User: How can a small protein cover a greasy helix face while also satisfying the polar backbone of a neighboring strand? That is the problem at this site on the 8-oxo-dGTP diphosphatase YtkD from Betaproteobacteria.

Target: MNVLEDRKNERLPSDLARRATAIIEMPDGVLVTASRGGRYNLPGGKANRGELRSQALIREIREETGLRINSMLYLFDHITPFNAHKVYLCIAQGQPKPQNEIERIALVSSPDTDMDLFVEGRAILRRYARLRNEETAKGEALRALLGLARYIAKVD

Starting 63-residue minibinder: GIDAIIFKVNPKEGEPIIYIFPSPGLKLTEEQYEELLKYIEKAKEALEKLYGVEVEVEIVTSN

Folding the sequences together gives this model.
Amino acid sequence: MNVLEDRKNERLPSDLARRATAIIEMPDGVLVTASRGGRYNLPGGKANRGELRSQALIREIREETGLRINSMLYLFDHITPFNAHKVYLCIAQGQPKPQNEIERIALVSSPDTDMDLFVEGRAILRRYARLRNEETAKGEALRALLGLARYIAKVD
Amino acid sequence: GIDAIIFKVNPKEGEPIIYIFPSPGLKLTEEQYEELLKYIEKAKEALEKLYGVEVEVEIVTSN
């Protein structure tokens, strides 16, 4: 046995990662972030042990951008080979600015933007755009909750 | 005032599906509160239609 130890109980990152991803509706578009040298993506992160994905998202968004999430609606799961994301629609207060490992922020008004955006982030934004316009019970619920959240942001 | 508005659909896990956190202790005029209740009712009805169950709404206050 060499100096590198075989850890039988170590978790594989892809199948056990509990991640949350935010669609943050700002007045001029959806917030995206990029680390140094990286492409833009939707903000979020991994839930700690004992932490709900909703709690993780509130913490991660504060750490990455300084924004305080006011409202959060679960939309759908987005599964990749390495991560299981829960995607949330969020309304937040404050002026976003890059913090910690985030170097840049930007606003995306359309999923068809020319912006250098990770393919997974673009896919999520396209799915959100379709859902927001659907004449289904889920589309109606999303629009009703967005209206409530926007009213609260207006009077707060 | 209001600290949170919570819509509860699957309470046995203890995790509500929607949280709304205004500034803690948000104070509204009577007119604003009446308007808020209209938005809450619309959202509650839409969620009940979506999930096919009664949705409980909790308005958390600091009074």

Reply: The starting binder lays its helix along target Ala137 to Val155, and its second strand meets target Asn70. All structures and binding effects here are computed, and none has been measured. Each mutant is compared with the baseline, the best design so far.

User: Is binder Pro22 to Arg beneficial, detrimental, or neutral?

Reply: Beneficial, by prediction, and Arg22 joins the baseline. Proline grazes target Arg68, Ile152 and Asp156, while arginine only brushes Asn70. The binder shifts, bringing its Tyr19 and Phe21 onto target Leu145. Removing proline's constraint on the strand may matter more than adding a charge.

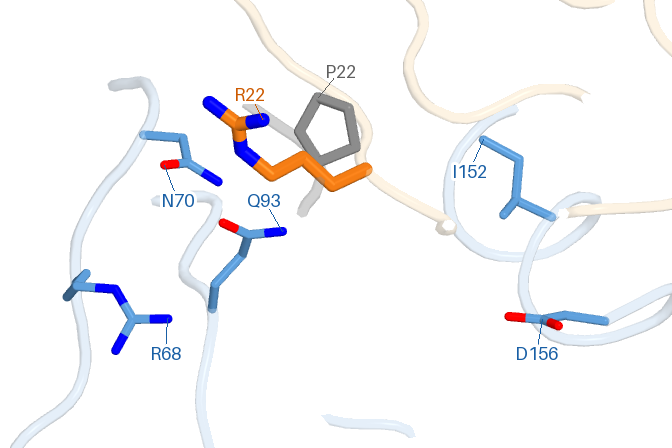
Pro22 to Arg, with the old side chain gray, the new one orange, and target residues including Arg68 and Asn70 blue. Throughout, dashed lines are the polar contacts of just the one model drawn; the text follows the consensus of the predictions, so the two can differ.

User: Verdict on Ile5 to Arg, Phe21 to Val, Arg22 to Leu and Leu28 to Phe together?

Reply: Detrimental in the model, so the baseline stays. Binder Phe21 lies against target Leu145, Leu148, Ala149 and Ile152, whereas valine makes no lasting contact in the shifted pose. Positions 5 and 22 lose their faint contacts, and Phe28 still meets target Val155. Losing the ring at 21 is a plausible cause, though not isolated.

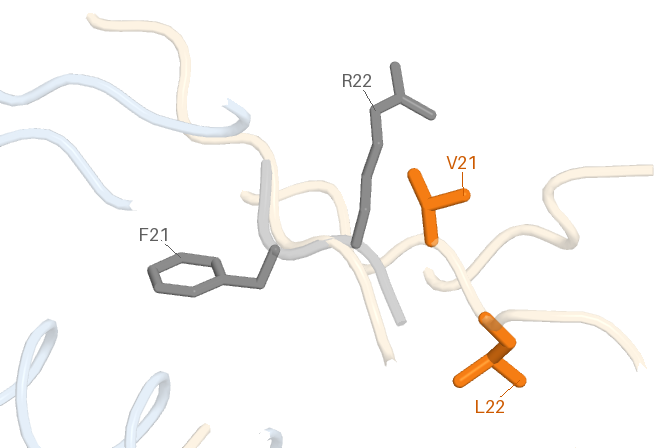
Phe21 to Val and Arg22 to Leu, with the old binder overlaid on the new pose.

User: How does Ala46 to Tyr affect affinity?

Reply: Predicted affinity decreases, so alanine stays. This helix position extends its reach from target Ala141 to Glu140 and Ala144, but the binder moves and its Tyr19 and Phe21 leave target Leu145. The ring may be too bulky where the helices approach closely.

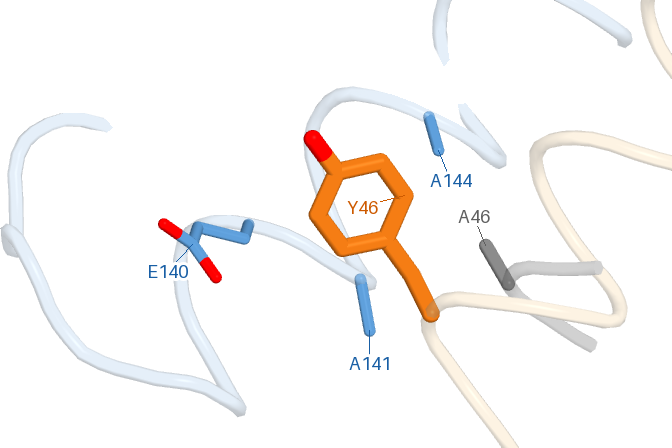
Ala46 to Tyr beside target Glu140, Ala141 and Ala144.

User: Would Ile20 to Ser loosen the binder's grip?

Reply: No, its predicted grip tightens greatly, and Ser20 is carried forward. Isoleucine skims target Asn70 and Ser71, whereas serine forms a backbone-to-backbone hydrogen bond with Met72. Binder Glu15 also gains a salt bridge to target Arg18. A smaller side chain probably lets the strands draw together.

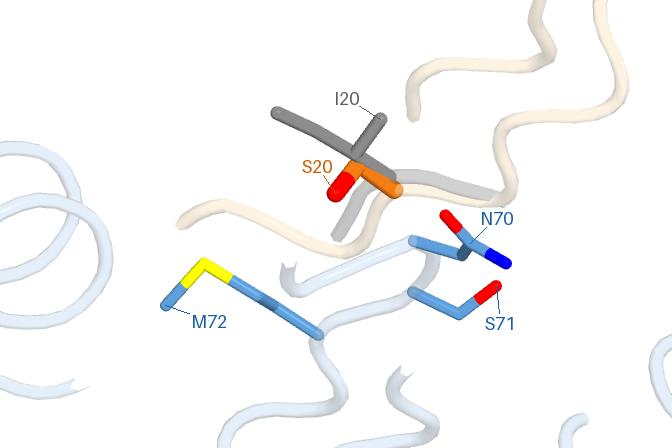
Ile20 to Ser near target Asn70, Ser71 and Met72, with the old binder overlaid on the new pose.

User: Suppose Glu15 to Phe, Ile17 to Val, Leu28 to Pro and Tyr51 to Glu were present. Would the binder be poorer?

Reply: Yes, it is predicted to be far poorer, and none is kept. Position 15 gives up salt bridges to target Arg18 and Arg53, position 17 moves from target Tyr74 to Leu4, and positions 28 and 51 lose touch with target Val155 and Tyr74, respectively. The shifted binder also loses backbone bonds to target Asn70 and Met72. No single substitution can be blamed.

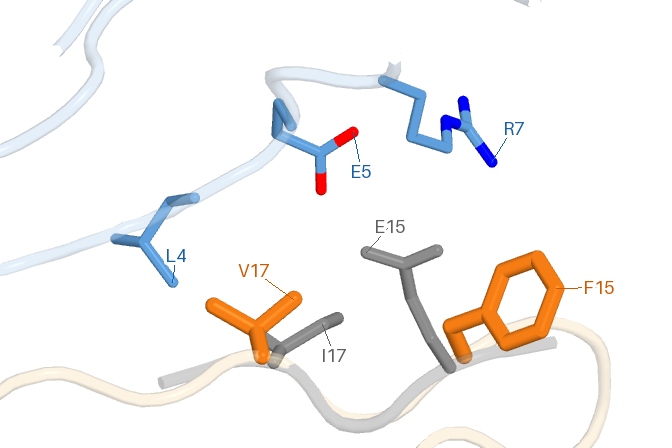
Glu15 to Phe and Ile17 to Val near target Leu4, Glu5 and Arg7, with the old binder overlaid on the new pose.

User: Choose a label for Leu36 to Ile: beneficial, detrimental, or neutral.

Reply: Neutral, as computed, so leucine stays. This helix position keeps target Tyr151 and adds Leu148, while binder Gln32 loses its hydrogen bond to target Tyr151. The changes may offset each other.

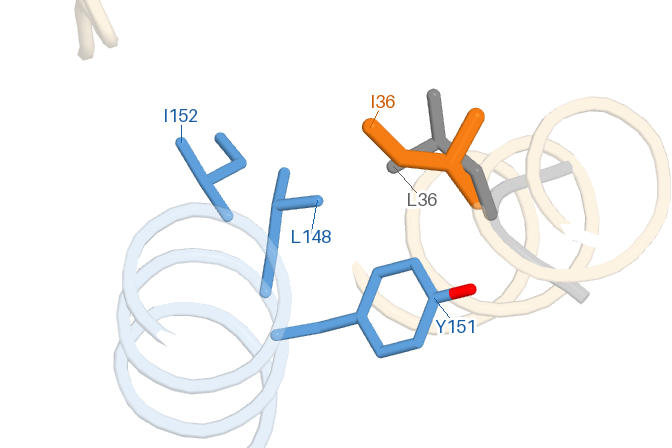
Leu36 to Ile beside target Leu148, Tyr151 and Ile152.

User: Verdict on Arg22 to Asn?

Reply: Neutral in the prediction, and arginine remains. Either residue rests against target Asn70 and pairs with its backbone, which suggests that the positive charge is dispensable.

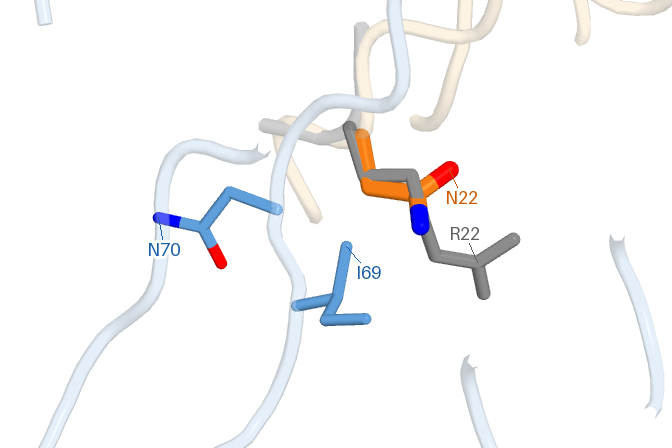
Arg22 to Asn beside target Ile69 and Asn70.

User: Evaluate the effect of Glu15 to Asp on affinity.

Reply: Computed affinity decreases, so glutamate stays. Aspartate preserves this loop's salt bridges to target Arg18 and Arg53 but no longer nestles against Arg53. With the charge unchanged, its shorter reach is the likely cost.

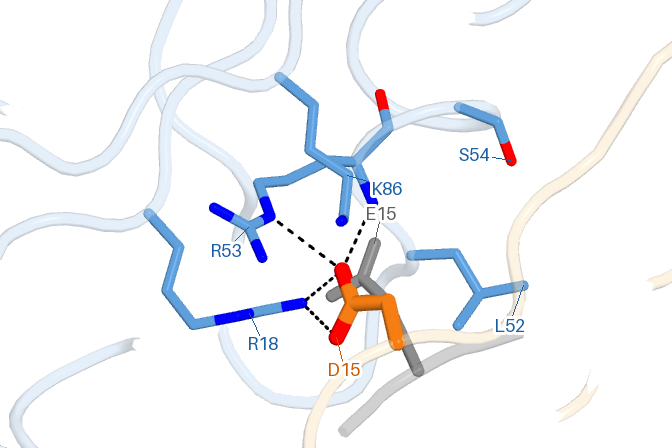
Glu15 to Asp among target Arg18, Leu52, Arg53 and Lys86.

User: Would the Phe21 to Ile mutant lose grip?

Reply: No, its modeled grip is about the same, and phenylalanine stays. Isoleucine retains target Leu73, Leu148, Ala149 and Ile152. It lets go of target Leu145, but binder Phe7 picks that up, perhaps compensating.

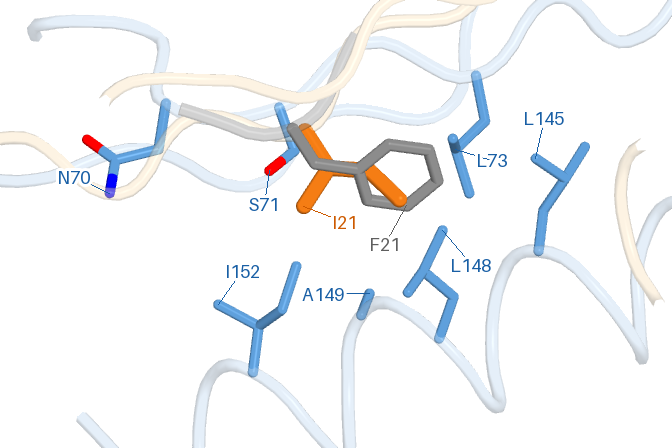
Phe21 to Ile among target Leu73, Leu145, Leu148, Ala149 and Ile152.

User: Would Tyr39 to His make a poorer binder?

Reply: No, it is expected to be about as good, leaving the baseline unchanged. Histidine loses target Gly147 but still covers Leu148 and Tyr151, so a smaller ring seems sufficient at this helix position.

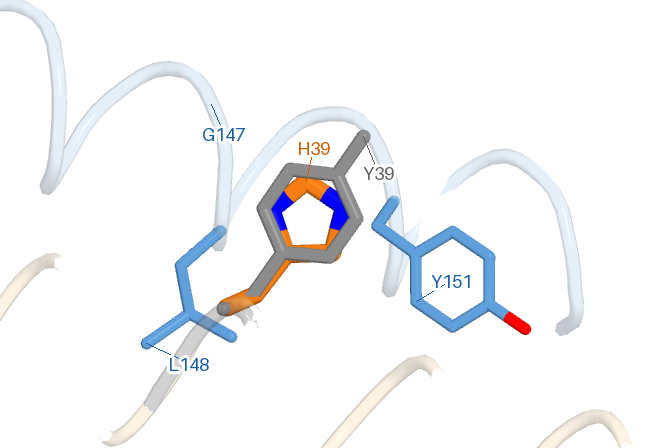
Tyr39 to His beside target Gly147, Leu148 and Tyr151.

User: Is Tyr51 to Phe beneficial, detrimental, or neutral?

Reply: Neutral by prediction, so tyrosine stays. Without the hydroxyl, a glancing contact with target Tyr74 becomes closer packing, and binder Tyr19 gains a hydrogen bond to that residue's backbone. The contacts do not explain why no benefit follows.

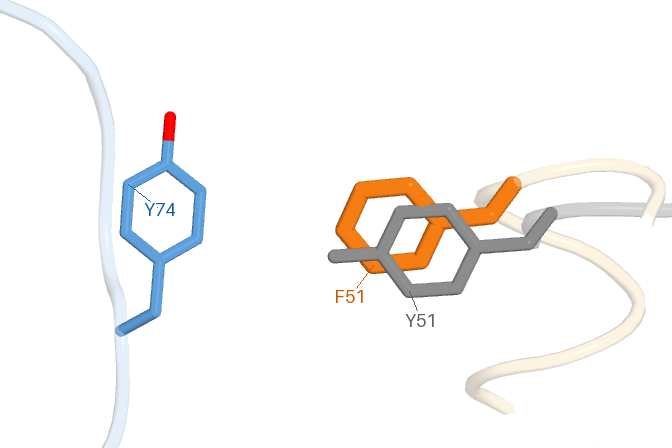
Tyr51 to Phe beside target Tyr74.

User: Verdict on Ile18 to Glu?

Reply: Neutral in the model, and not adopted. Either side chain only grazes target Met72, Tyr74 and Tyr88, which may be why this strand position accepts a charge. Binder Glu15 meanwhile trades its salt bridge with target Arg18 for one with Lys86.

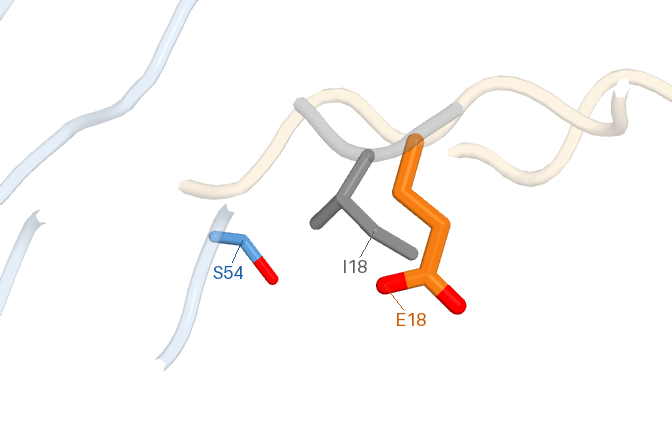
Ile18 to Glu near target Ser54.

User: What does Ser20 to Val do to affinity?

Reply: Predicted affinity falls sharply, so serine stays. The backbone bond to target Met72 survives, though binder Glu15 loses its packing against target Arg53 and Lys86. Those changes hardly explain so large a drop. Valine and the original isoleucine are both nonpolar and branch next to the backbone, suggesting that such side chains fit poorly here.

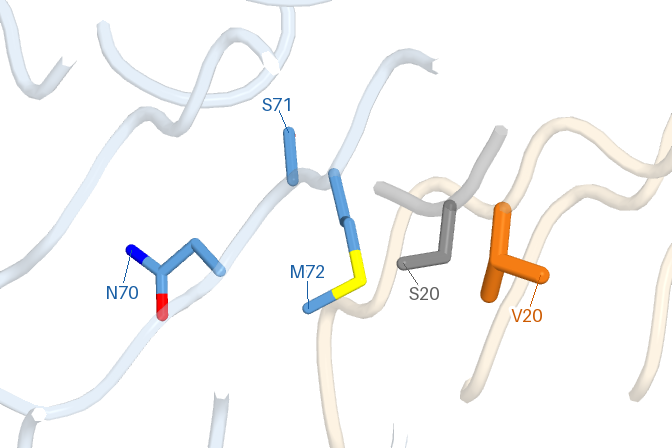
Ser20 to Val beside target Asn70, Ser71 and Met72.

User: Would a mutant combining Phe21 to Met, Leu26 to Lys, Leu36 to Ala and Tyr39 to Leu lose grip?

Reply: Yes, its predicted grip loosens, and the baseline holds. Met21 loses target Ile152, Ala36 scarcely reaches target Tyr151, and Leu39 loses target Gly147. Lys26 exchanges packing against target Val155 and Asp156 for a hydrogen bond to the Ala153 backbone. Thinner nonpolar coverage of the helix may be responsible, but the individual effects cannot be separated.

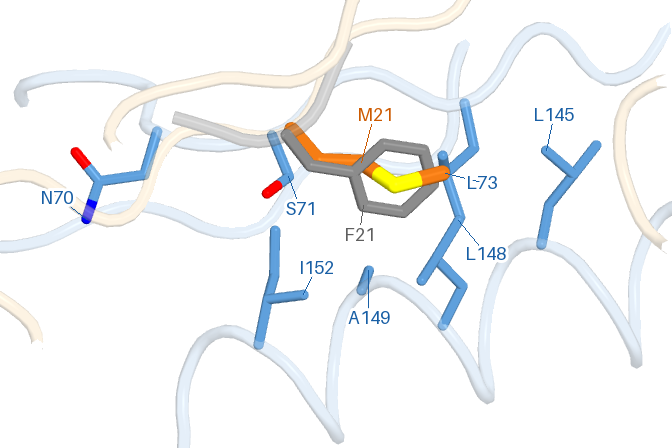
Phe21 to Met among target Leu73, Leu145, Leu148, Ala149 and Ile152.

User: Suppose Ser23 to Leu were present. Would binding suffer?

Reply: No, modeled binding is about as good, and serine remains. Serine lightly touches target Ile152 and Asp156, while leucine settles against Ile152. Extra nonpolar contact from this loop apparently adds little.

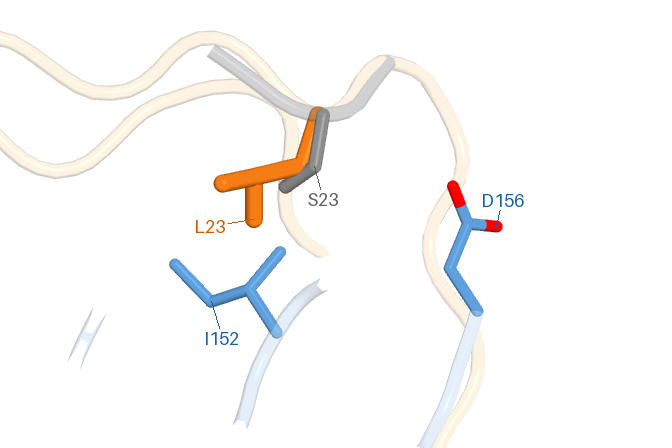
Ser23 to Leu near target Ile152 and Asp156.

User: Choose one label for Ile18 to Thr, Tyr19 to Phe, Glu35 to Phe and Ala43 to Val together: beneficial, detrimental, or neutral.

Reply: Beneficial, as predicted, and all four enter the baseline. On the binder's strand, Phe19 keeps target Leu73 and Leu145 while exchanging Tyr74 for Ser71 and Met72. Binder Thr18 stays marginal, now near target Asn70. On the helix, Phe35 meets target Tyr151 as glutamate does, and Val43 extends from target Leu145 to Ala144 and Leu148.

The pose shifts, pairing binder Ser20 with the backbone of target Asn70 and breaking the salt bridge from binder Glu15 to target Arg18. Fuller nonpolar packing may outweigh that loss, but no substitution earns the credit alone.

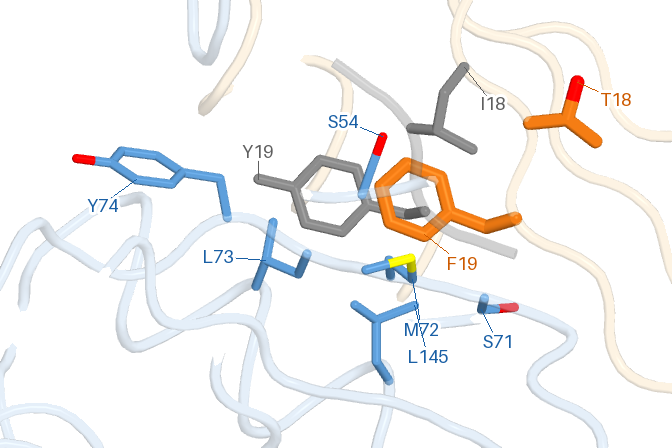
Tyr19 to Phe and Ile18 to Thr with target Ser71, Met72, Leu73, Tyr74 and Leu145.

User: Verdict on Phe7 to Met?

Reply: Neutral, as computed, so phenylalanine stays. Its ring reaches from the first strand to lie on target Leu148, which methionine only brushes. Other binder residues also cover that leucine, perhaps cushioning the loss.

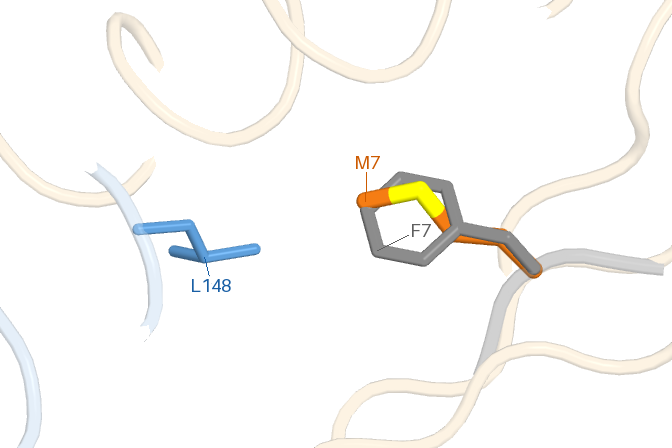
Phe7 to Met beside target Leu148.

User: Evaluate the combined effect of Pro11 to Asn, Thr18 to Tyr, Val43 to Ile and Tyr51 to Asn on affinity.

Reply: Expected affinity decreases greatly, and none is kept. Position 11 remains out of contact, and Ile43 touches the same residues as valine. Tyr18 engages target Asn2, while position 51 drifts from target Asn2 and Leu73 toward Glu5. Binder Ser20 loses its backbone bond to target Asn70, and binder Ile40 leaves target Leu148. Disturbed strand pairing may contribute, though its source is unresolved.

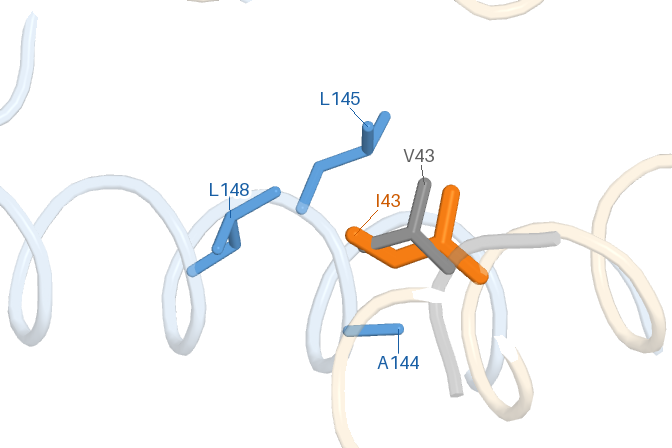
Val43 to Ile beside target Ala144, Leu145 and Leu148.

User: Would Lys49 to Tyr loosen the grip?

Reply: No, the predicted grip is much the same, and lysine stays. Tyrosine keeps the contact with target Ala137 but loses the salt bridge to Glu140, suggesting that this charge pair contributes little.

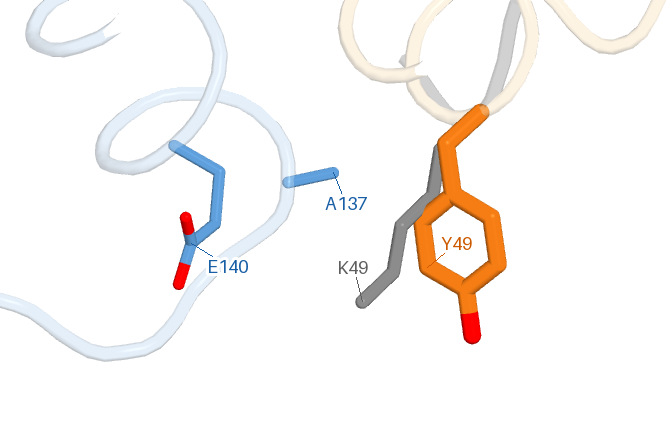
Lys49 to Tyr beside target Ala137 and Glu140.

User: Which design comes out best, and what does this target want?

Reply: The best combines Ile18 to Thr, Tyr19 to Phe, Ile20 to Ser, Pro22 to Arg, Glu35 to Phe and Ala43 to Val. It is predicted to bind far better than the start, with a confidently modeled interface.

Final sequence: GIDAIIFKVNPKEGEPITFSFRSPGLKLTEEQYEFLLKYIEKVKEALEKLYGVEVEVEIVTSN

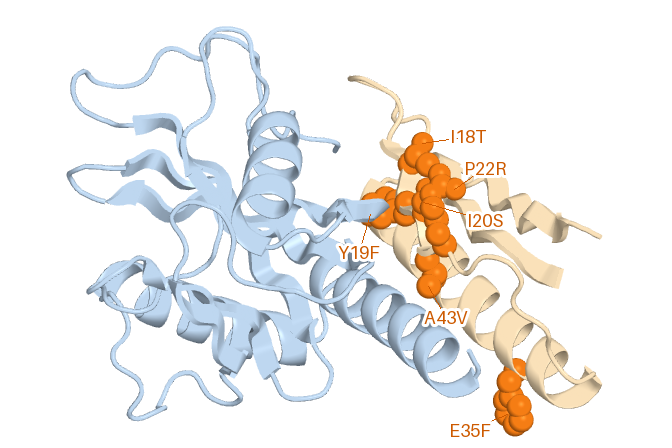
The final complex, with the target pale blue, the binder pale orange and the changed side chains as orange spheres.

The predictions favor broad nonpolar coverage of target Leu73, Leu145, Leu148, Tyr151 and Ile152. The binder's strand supplies Phe19 and a large hydrophobe at 21, either phenylalanine or isoleucine. Its helix adds Phe35, Leu36, a ring at 39, Ile40 and Val43, while its Leu26 and Leu28 cover target Val155.

They also favor backbone pairing near target Asn70, with a small serine at binder position 20 and arginine or asparagine at 22, as well as a compact alanine at 46. In poses where binder position 15 reaches the target's arginines, glutamate is preferred to aspartate. The things to avoid appear to be valine or isoleucine at 20, proline at 22, a bulky ring at 46, and trimming several nonpolar contacts at once.